# Mutating an antibody against a GntR-type protein

Target, an HTH GntR-type domain-containing protein: MRIDPRSHTPVYIQLADLLRKQIESGEVAPGSVLASETRLSQEHAIGRESVRMAVAILRSEGLVSTSRGRGTWVRETPRRSDAELAPGGSAIARMPSSRERREMDLDEGVPVLEIHSPDGEVQIVPADQTRIIRPQSA

Starting antibody Fv: VH: QVQLQQSGAELMKPGASVKISCKATGYLLRFYYTAWVKQRPGHGLEWIGEINTQIKAYNYNEKFKGKATFTADTSSNTAYMQLSSLTSEDSAVYYCARIGRRINSMDYWGQGTTLTVSS VL: DIQMTQTTSSLSASLGDRVTISCRASQDIRNRLNWYQQKPDGTVKLLIYYASILESGVPSRFSGSGSGTDYSLTISNLEQEDIATYFCQQTQGLPYTFGGGTKLEIK

The target site spans strands (including W73, S81–A83 and V122–V125), helical E103 and M104, and loops (including P30–S32, E76, R79, D105–D107 and Q129). All structures and outcomes here are model predictions, and experiments might disagree.

Each chain is numbered sequentially. Antibody residues are marked heavy-chain or light-chain; unmarked residues are the target's. The parent sequence is the best design so far, initially the starting antibody, which has no reliable placement on the target.

1. Heavy-chain R101, in CDR-H3, has no assignable contacts yet. Does R101T gain or lose affinity relative to the parent sequence?

Prediction: It loses affinity. The antibody remains unplaced, so contacts cannot explain why.

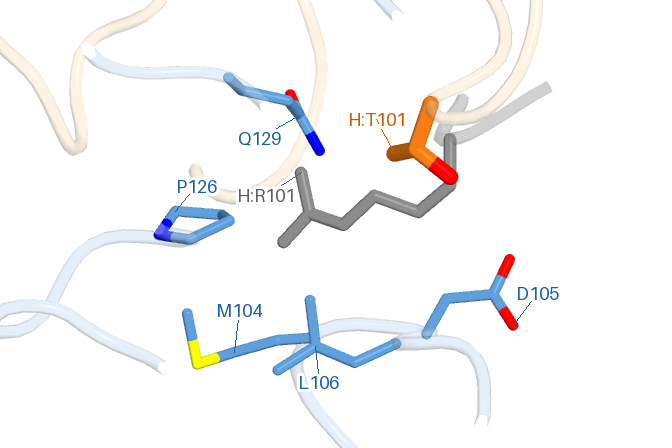
Heavy-chain R101T near target M104, D105 and Q129, with the old side chain gray, the new one orange and target residues blue. Each close-up shows one of several predicted models, with close polar atoms joined by dashes; only those that persist from model to model count as bonds in the text.

2. Light-chain I53, in CDR-L2, also has no known partners. Would I53R be a step backward?

Prediction: Yes, binding worsens. Arginine adds length and positive charge, but no dependable pose shows what it meets.

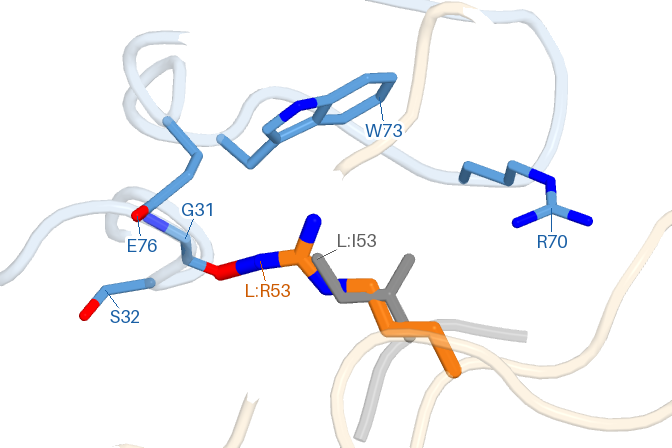
Light-chain I53R near target G31, R70 and W73.

3. Heavy-chain Y32 lies in CDR-H1, its contacts unknown. Is Y32H tolerated without loss of affinity?

Prediction: Yes, affinity is about unchanged. Histidine grazes D105, apparently too lightly to matter. The parent keeps tyrosine.

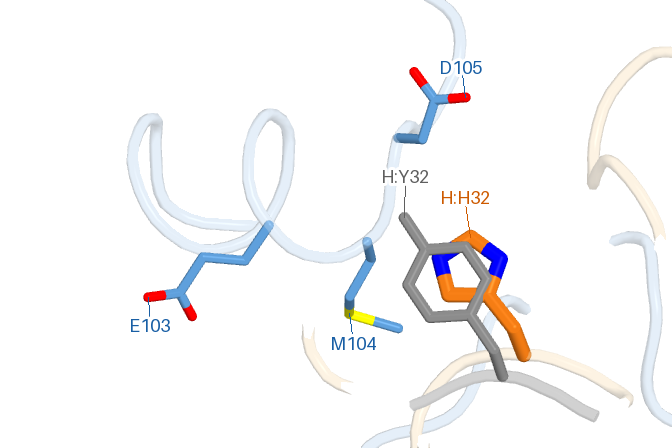
Heavy-chain Y32H near target E103, M104 and D105.

4. Light-chain Y96, in CDR-L3, has no established contacts. What happens to binding with Y96W?

Prediction: It likely goes up. The antibody now has a defined pose, with tryptophan against R79. Its broader ring plausibly offers a better surface for arginine's flat, charged end. This design becomes the parent sequence.

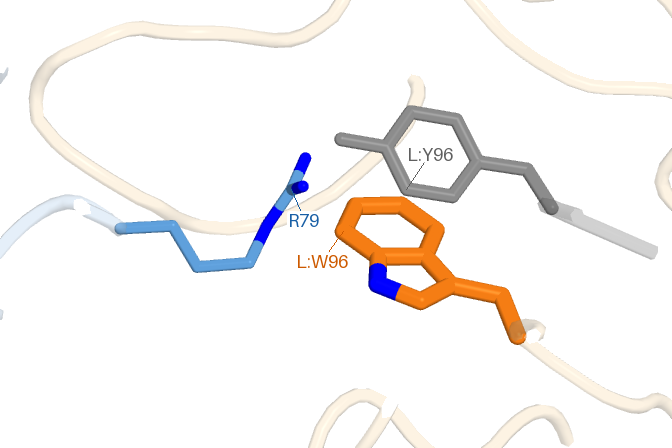
Light-chain Y96W beside target R79.

5. Heavy-chain L28 (CDR-H1) brushes E103, heavy-chain K56 (CDR-H2) rests against Q123, and light-chain L94 (CDR-L3) grazes R79. Does combining heavy-chain L28F and K56T with light-chain L94Y gain or lose affinity?

Prediction: It loses affinity, and the pose becomes uncertain. Two added rings may crowd the interface, or the shorter threonine may miss Q123; the effects cannot be separated.

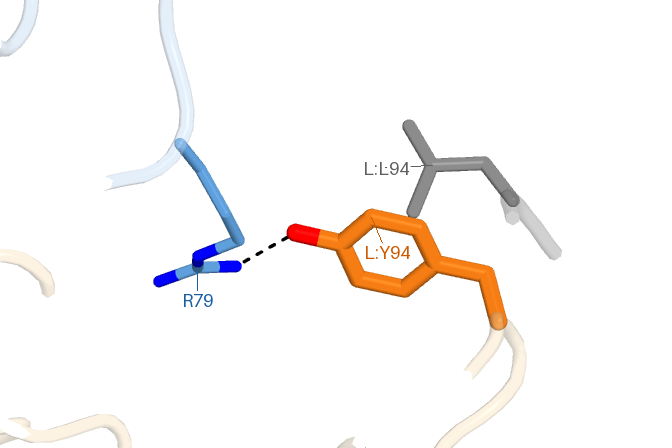
Light-chain L94Y beside target R79.

6. Heavy-chain R101 hydrogen-bonds to the backbone of M104 and D105 and lies against both residues and Q129. Heavy-chain N59 (CDR-H2) skims R79, while light-chain I53 contacts G31 and S32. Would heavy-chain N59E and R101V with light-chain I53L be a step backward?

Prediction: Yes, binding worsens greatly, leaving no reliable pose. Valine's side chain cannot replace arginine's hydrogen bonds, a plausible cause, though the other mutations may contribute.

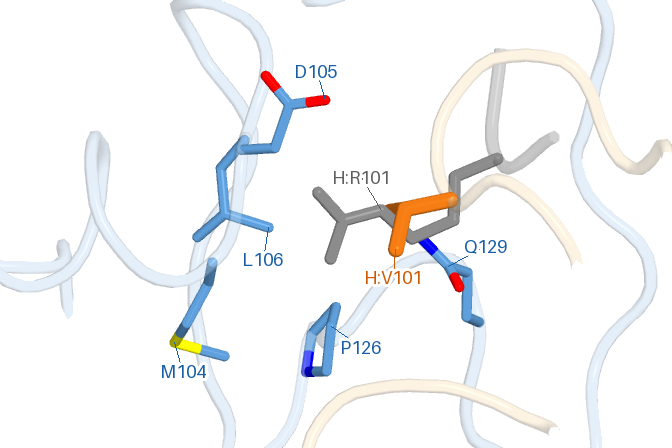
Heavy-chain R101V near target M104, D105 and Q129.

7. Heavy-chain E50 (CDR-H2) forms a salt bridge with R79, heavy-chain R101 bonds to the M104–D105 backbone, and light-chain Y50 (CDR-L2) leans on A29 and P30. Are heavy-chain E50W and R101S with light-chain Y50F tolerated?

Prediction: No, much affinity is lost, along with the defined pose. Tryptophan cannot form the salt bridge, serine may be too short to reach the backbone, and phenylalanine lacks tyrosine's hydroxyl. Any of these could matter.

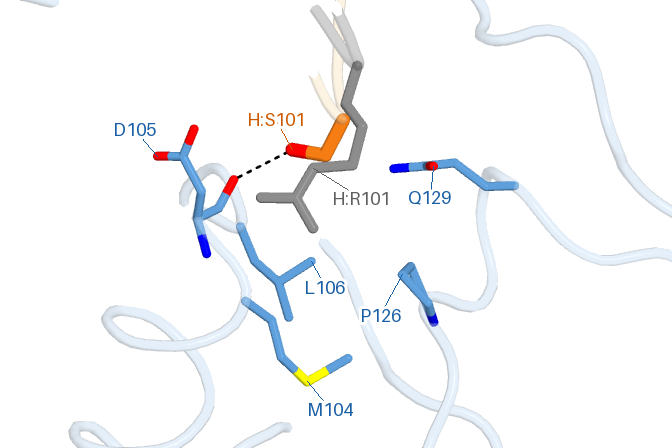
Heavy-chain R101S near target M104, D105 and Q129.

8. Heavy-chain Y33 (CDR-H1) lightly contacts S81 and Q129, heavy-chain R101 holds the M104–D105 backbone, and light-chain R32 (CDR-L1) just reaches E76. What happens with heavy-chain Y33K and R101L plus light-chain R32F?

Prediction: Binding likely falls sharply, and placement becomes unreliable. Two arginines near acidic target residues turn hydrophobic, which probably suits this polar surface poorly, but no mutation is isolated.

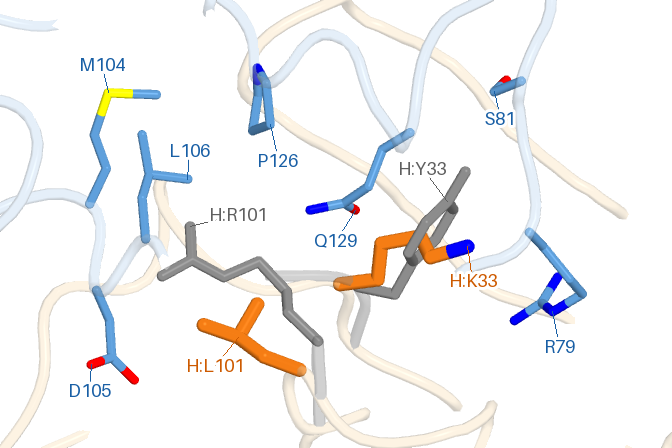
Heavy-chain R101L and Y33K, laid onto the parent's pose, near target R79, M104 and Q129.

9. Heavy-chain Y33 again starts with faint contacts to S81 and Q129. Does Y33K alone gain or lose affinity?

Prediction: Neither; affinity is roughly conserved. Lysine hydrogen-bonds to the R79 backbone but brings like charges together, effects that may cancel. Elsewhere, light-chain R32 gains a salt bridge with E76, while heavy-chain N104 (CDR-H3) loses its packing there. Y33K alone therefore does not explain design 8. The parent stays.

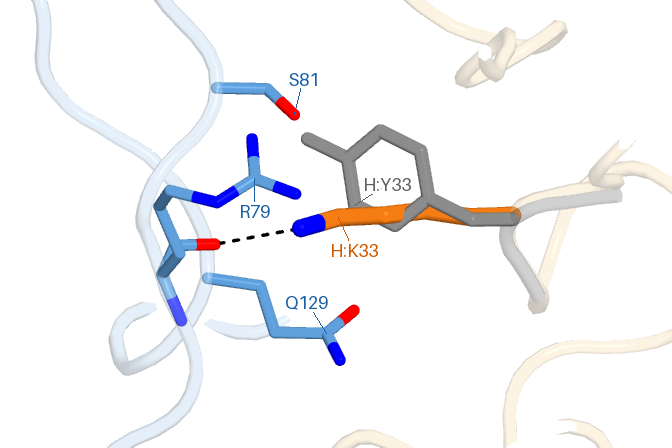
Heavy-chain Y33K near target R79, S81 and Q129.

10. Heavy-chain Y33 still brushes S81 and Q129, and heavy-chain R101 bonds to the M104–D105 backbone. Would Y33K with R101N be a step backward?

Prediction: No, a large step forward. Asparagine keeps a hydrogen bond to the M104 backbone and makes two with Q129, one involving backbone. Heavy-chain Y32 trades its bond to D105 for one to the E103 backbone and settles against M104. Heavy-chain K33 still sits near the like-charged R79.

Since Y33K alone changes little, R101N appears decisive, at least alongside lysine. Its compact amide both donates and accepts hydrogen bonds, perhaps fitting where arginine is long and threonine, serine, valine and leucine lack the right geometry or polarity. Both mutations join the parent sequence.

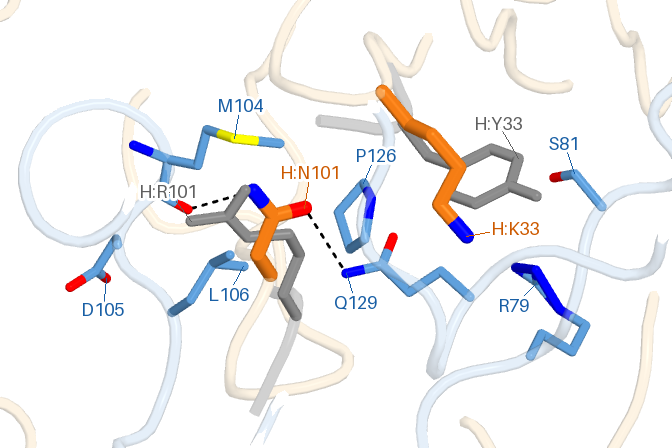
Heavy-chain R101N and Y33K near target R79, M104 and Q129.

11. Heavy-chain I55 (CDR-H2) rests on S81 and A83, and light-chain L94 on R79. Is heavy-chain I55T with light-chain L94F tolerated?

Prediction: No, affinity is lost. Threonine keeps A83 but loses S81, while phenylalanine still contacts R79. Reduced packing is a possible cause, although an aromatic at light-chain 94 also accompanies the loss in design 5.

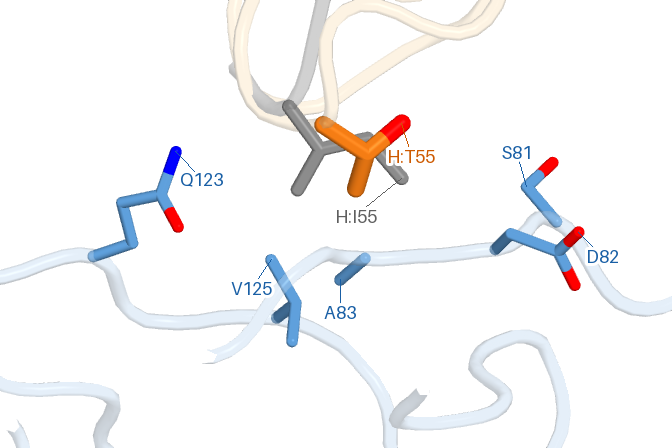
Heavy-chain I55T near target S81 and A83.

12. Light-chain W96 now only skims R79. What happens to binding with W96D?

Prediction: It likely stays put. Aspartate forms a salt bridge with R79, but the cost of stripping water from the charges may offset it. A ring and an acid seem comparable partners here. The parent retains tryptophan.

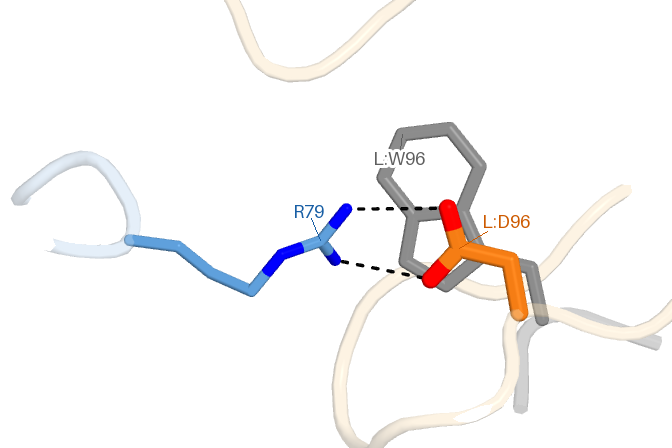
Light-chain W96D beside target R79.

13. Light-chain I53 now lies against R70. Heavy-chain R30 (CDR-H1) and light-chain E55 (CDR-L2) make no lasting target contact. Does heavy-chain R30K with light-chain I53R and E55Q gain or lose affinity?

Prediction: It gains affinity. Light-chain R53 hydrogen-bonds to the G31 backbone and lies against W73, an aromatic partner well suited to arginine. The other two positions still make no steady contact, so I53R is the likeliest contributor, without being isolated. Its opposite outcome in design 2 suggests dependence on the surrounding sequence. All three mutations carry forward.

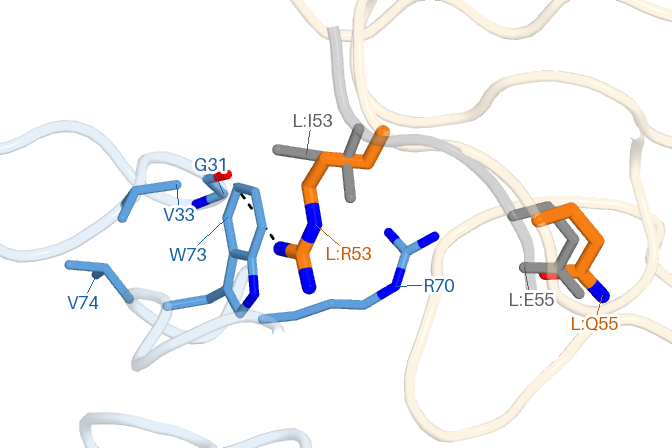
Light-chain I53R and E55Q near target G31, R70 and W73.

14. Heavy-chain Q54 (CDR-H2) lies against Q123, shares a backbone hydrogen bond with it, and bonds to the I124 backbone. In CDR-H3, heavy-chain G100 has no steady partner and heavy-chain N104 brushes E76 and R79. Would Q54N, G100S and N104S together be a step backward?

Prediction: No, more like standing still. Asparagine keeps the I124 bond and contacts Q123 and V125, perhaps compensating for the lost Q123 bond. Neither serine engages the target steadily, and light-chain R53 loses its G31 bond, suggesting that bond is dispensable. The parent stays.

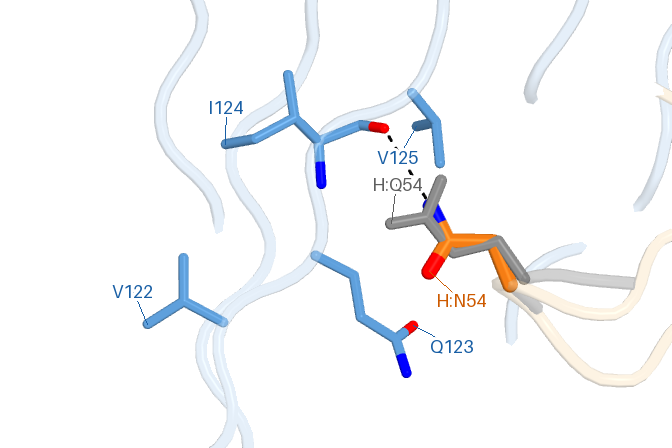
Heavy-chain Q54N near target Q123, I124 and V125.

15. Heavy-chain N52 (CDR-H2) grazes S81, and heavy-chain N101 hydrogen-bonds to the M104 backbone and Q129. Are N52S and N101L tolerated together?

Prediction: No, affinity drops steeply and no dependable pose remains. Leucine resembles asparagine in size, but its side chain cannot hydrogen-bond. That probably explains the loss, though N52S is not tested alone.

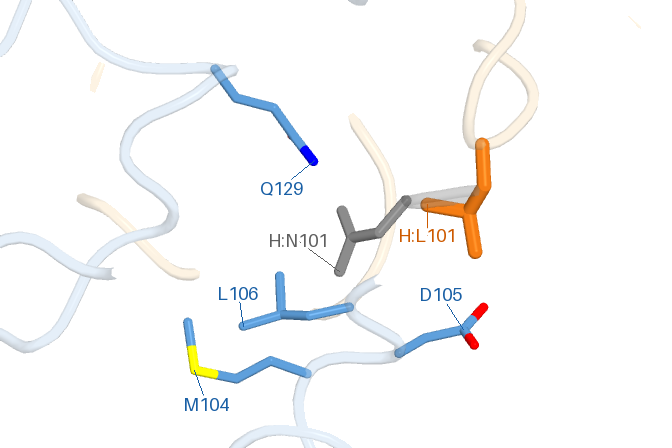
Heavy-chain N101L near target M104, D105 and Q129.

16. Heavy-chain F31 (CDR-H1) lies against E103 and M104, while heavy-chain K33 sits close to R79. What happens with F31R and K33T?

Prediction: Binding likely falls sharply, and the pose becomes uncertain. Removing a like-charge pairing might seem helpful, but arginine may be a poor substitute for the ring against M104. Either mutation could be responsible.

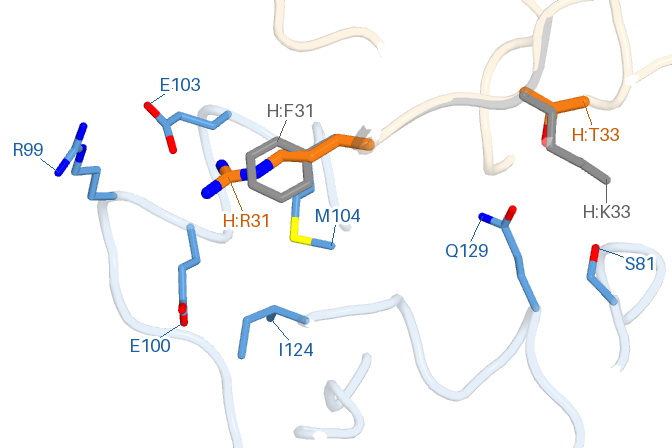
Heavy-chain F31R and K33T, laid onto the parent's pose, near target S81, E103 and M104.

Design 13 is the best overall, with a confidently modelled interface and far better predicted binding than the start. It carries heavy-chain R30K, Y33K and R101N and light-chain I53R, E55Q and Y96W.

Final sequence: VH: QVQLQQSGAELMKPGASVKISCKATGYLLKFYKTAWVKQRPGHGLEWIGEINTQIKAYNYNEKFKGKATFTADTSSNTAYMQLSSLTSEDSAVYYCARIGNRINSMDYWGQGTTLTVSS VL: DIQMTQTTSSLSASLGDRVTISCRASQDIRNRLNWYQQKPDGTVKLLIYYASRLQSGVPSRFSGSGSGTDYSLTISNLEQEDIATYFCQQTQGLPWTFGGGTKLEIK

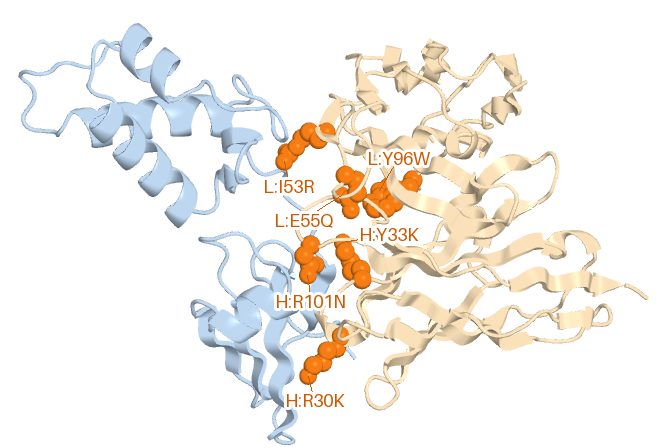
The final complex, with the target pale blue, the antibody pale orange and side chains differing from the start as orange spheres.

For this target, the predictions favor a compact amide at heavy-chain 101, hydrogen-bonding to M104 and Q129. Around it, the best model places aromatics at heavy-chain 31 and 32 against E103 and M104, and heavy-chain R102, never mutated, in salt bridges with D105 and D107.

Along the strands, they favor an amide at heavy-chain 54 for the I124 backbone and isoleucine at heavy-chain 55 over S81 and A83. R79 pairs with acidic heavy-chain E50 and rests against light-chain L94, while light-chain 96 accepts tryptophan or aspartate. Light-chain R32 pairs with E76, light-chain Y50 covers P30 and G31, and, in this background, arginine at light-chain 53 reaches G31 and W73.

The predictions discourage hydrophobic or small hydroxyl side chains at heavy-chain 101, aromatics at light-chain 94, and replacing heavy-chain F31 or E50. Most of these warnings come from combined mutations, so individual blame remains uncertain.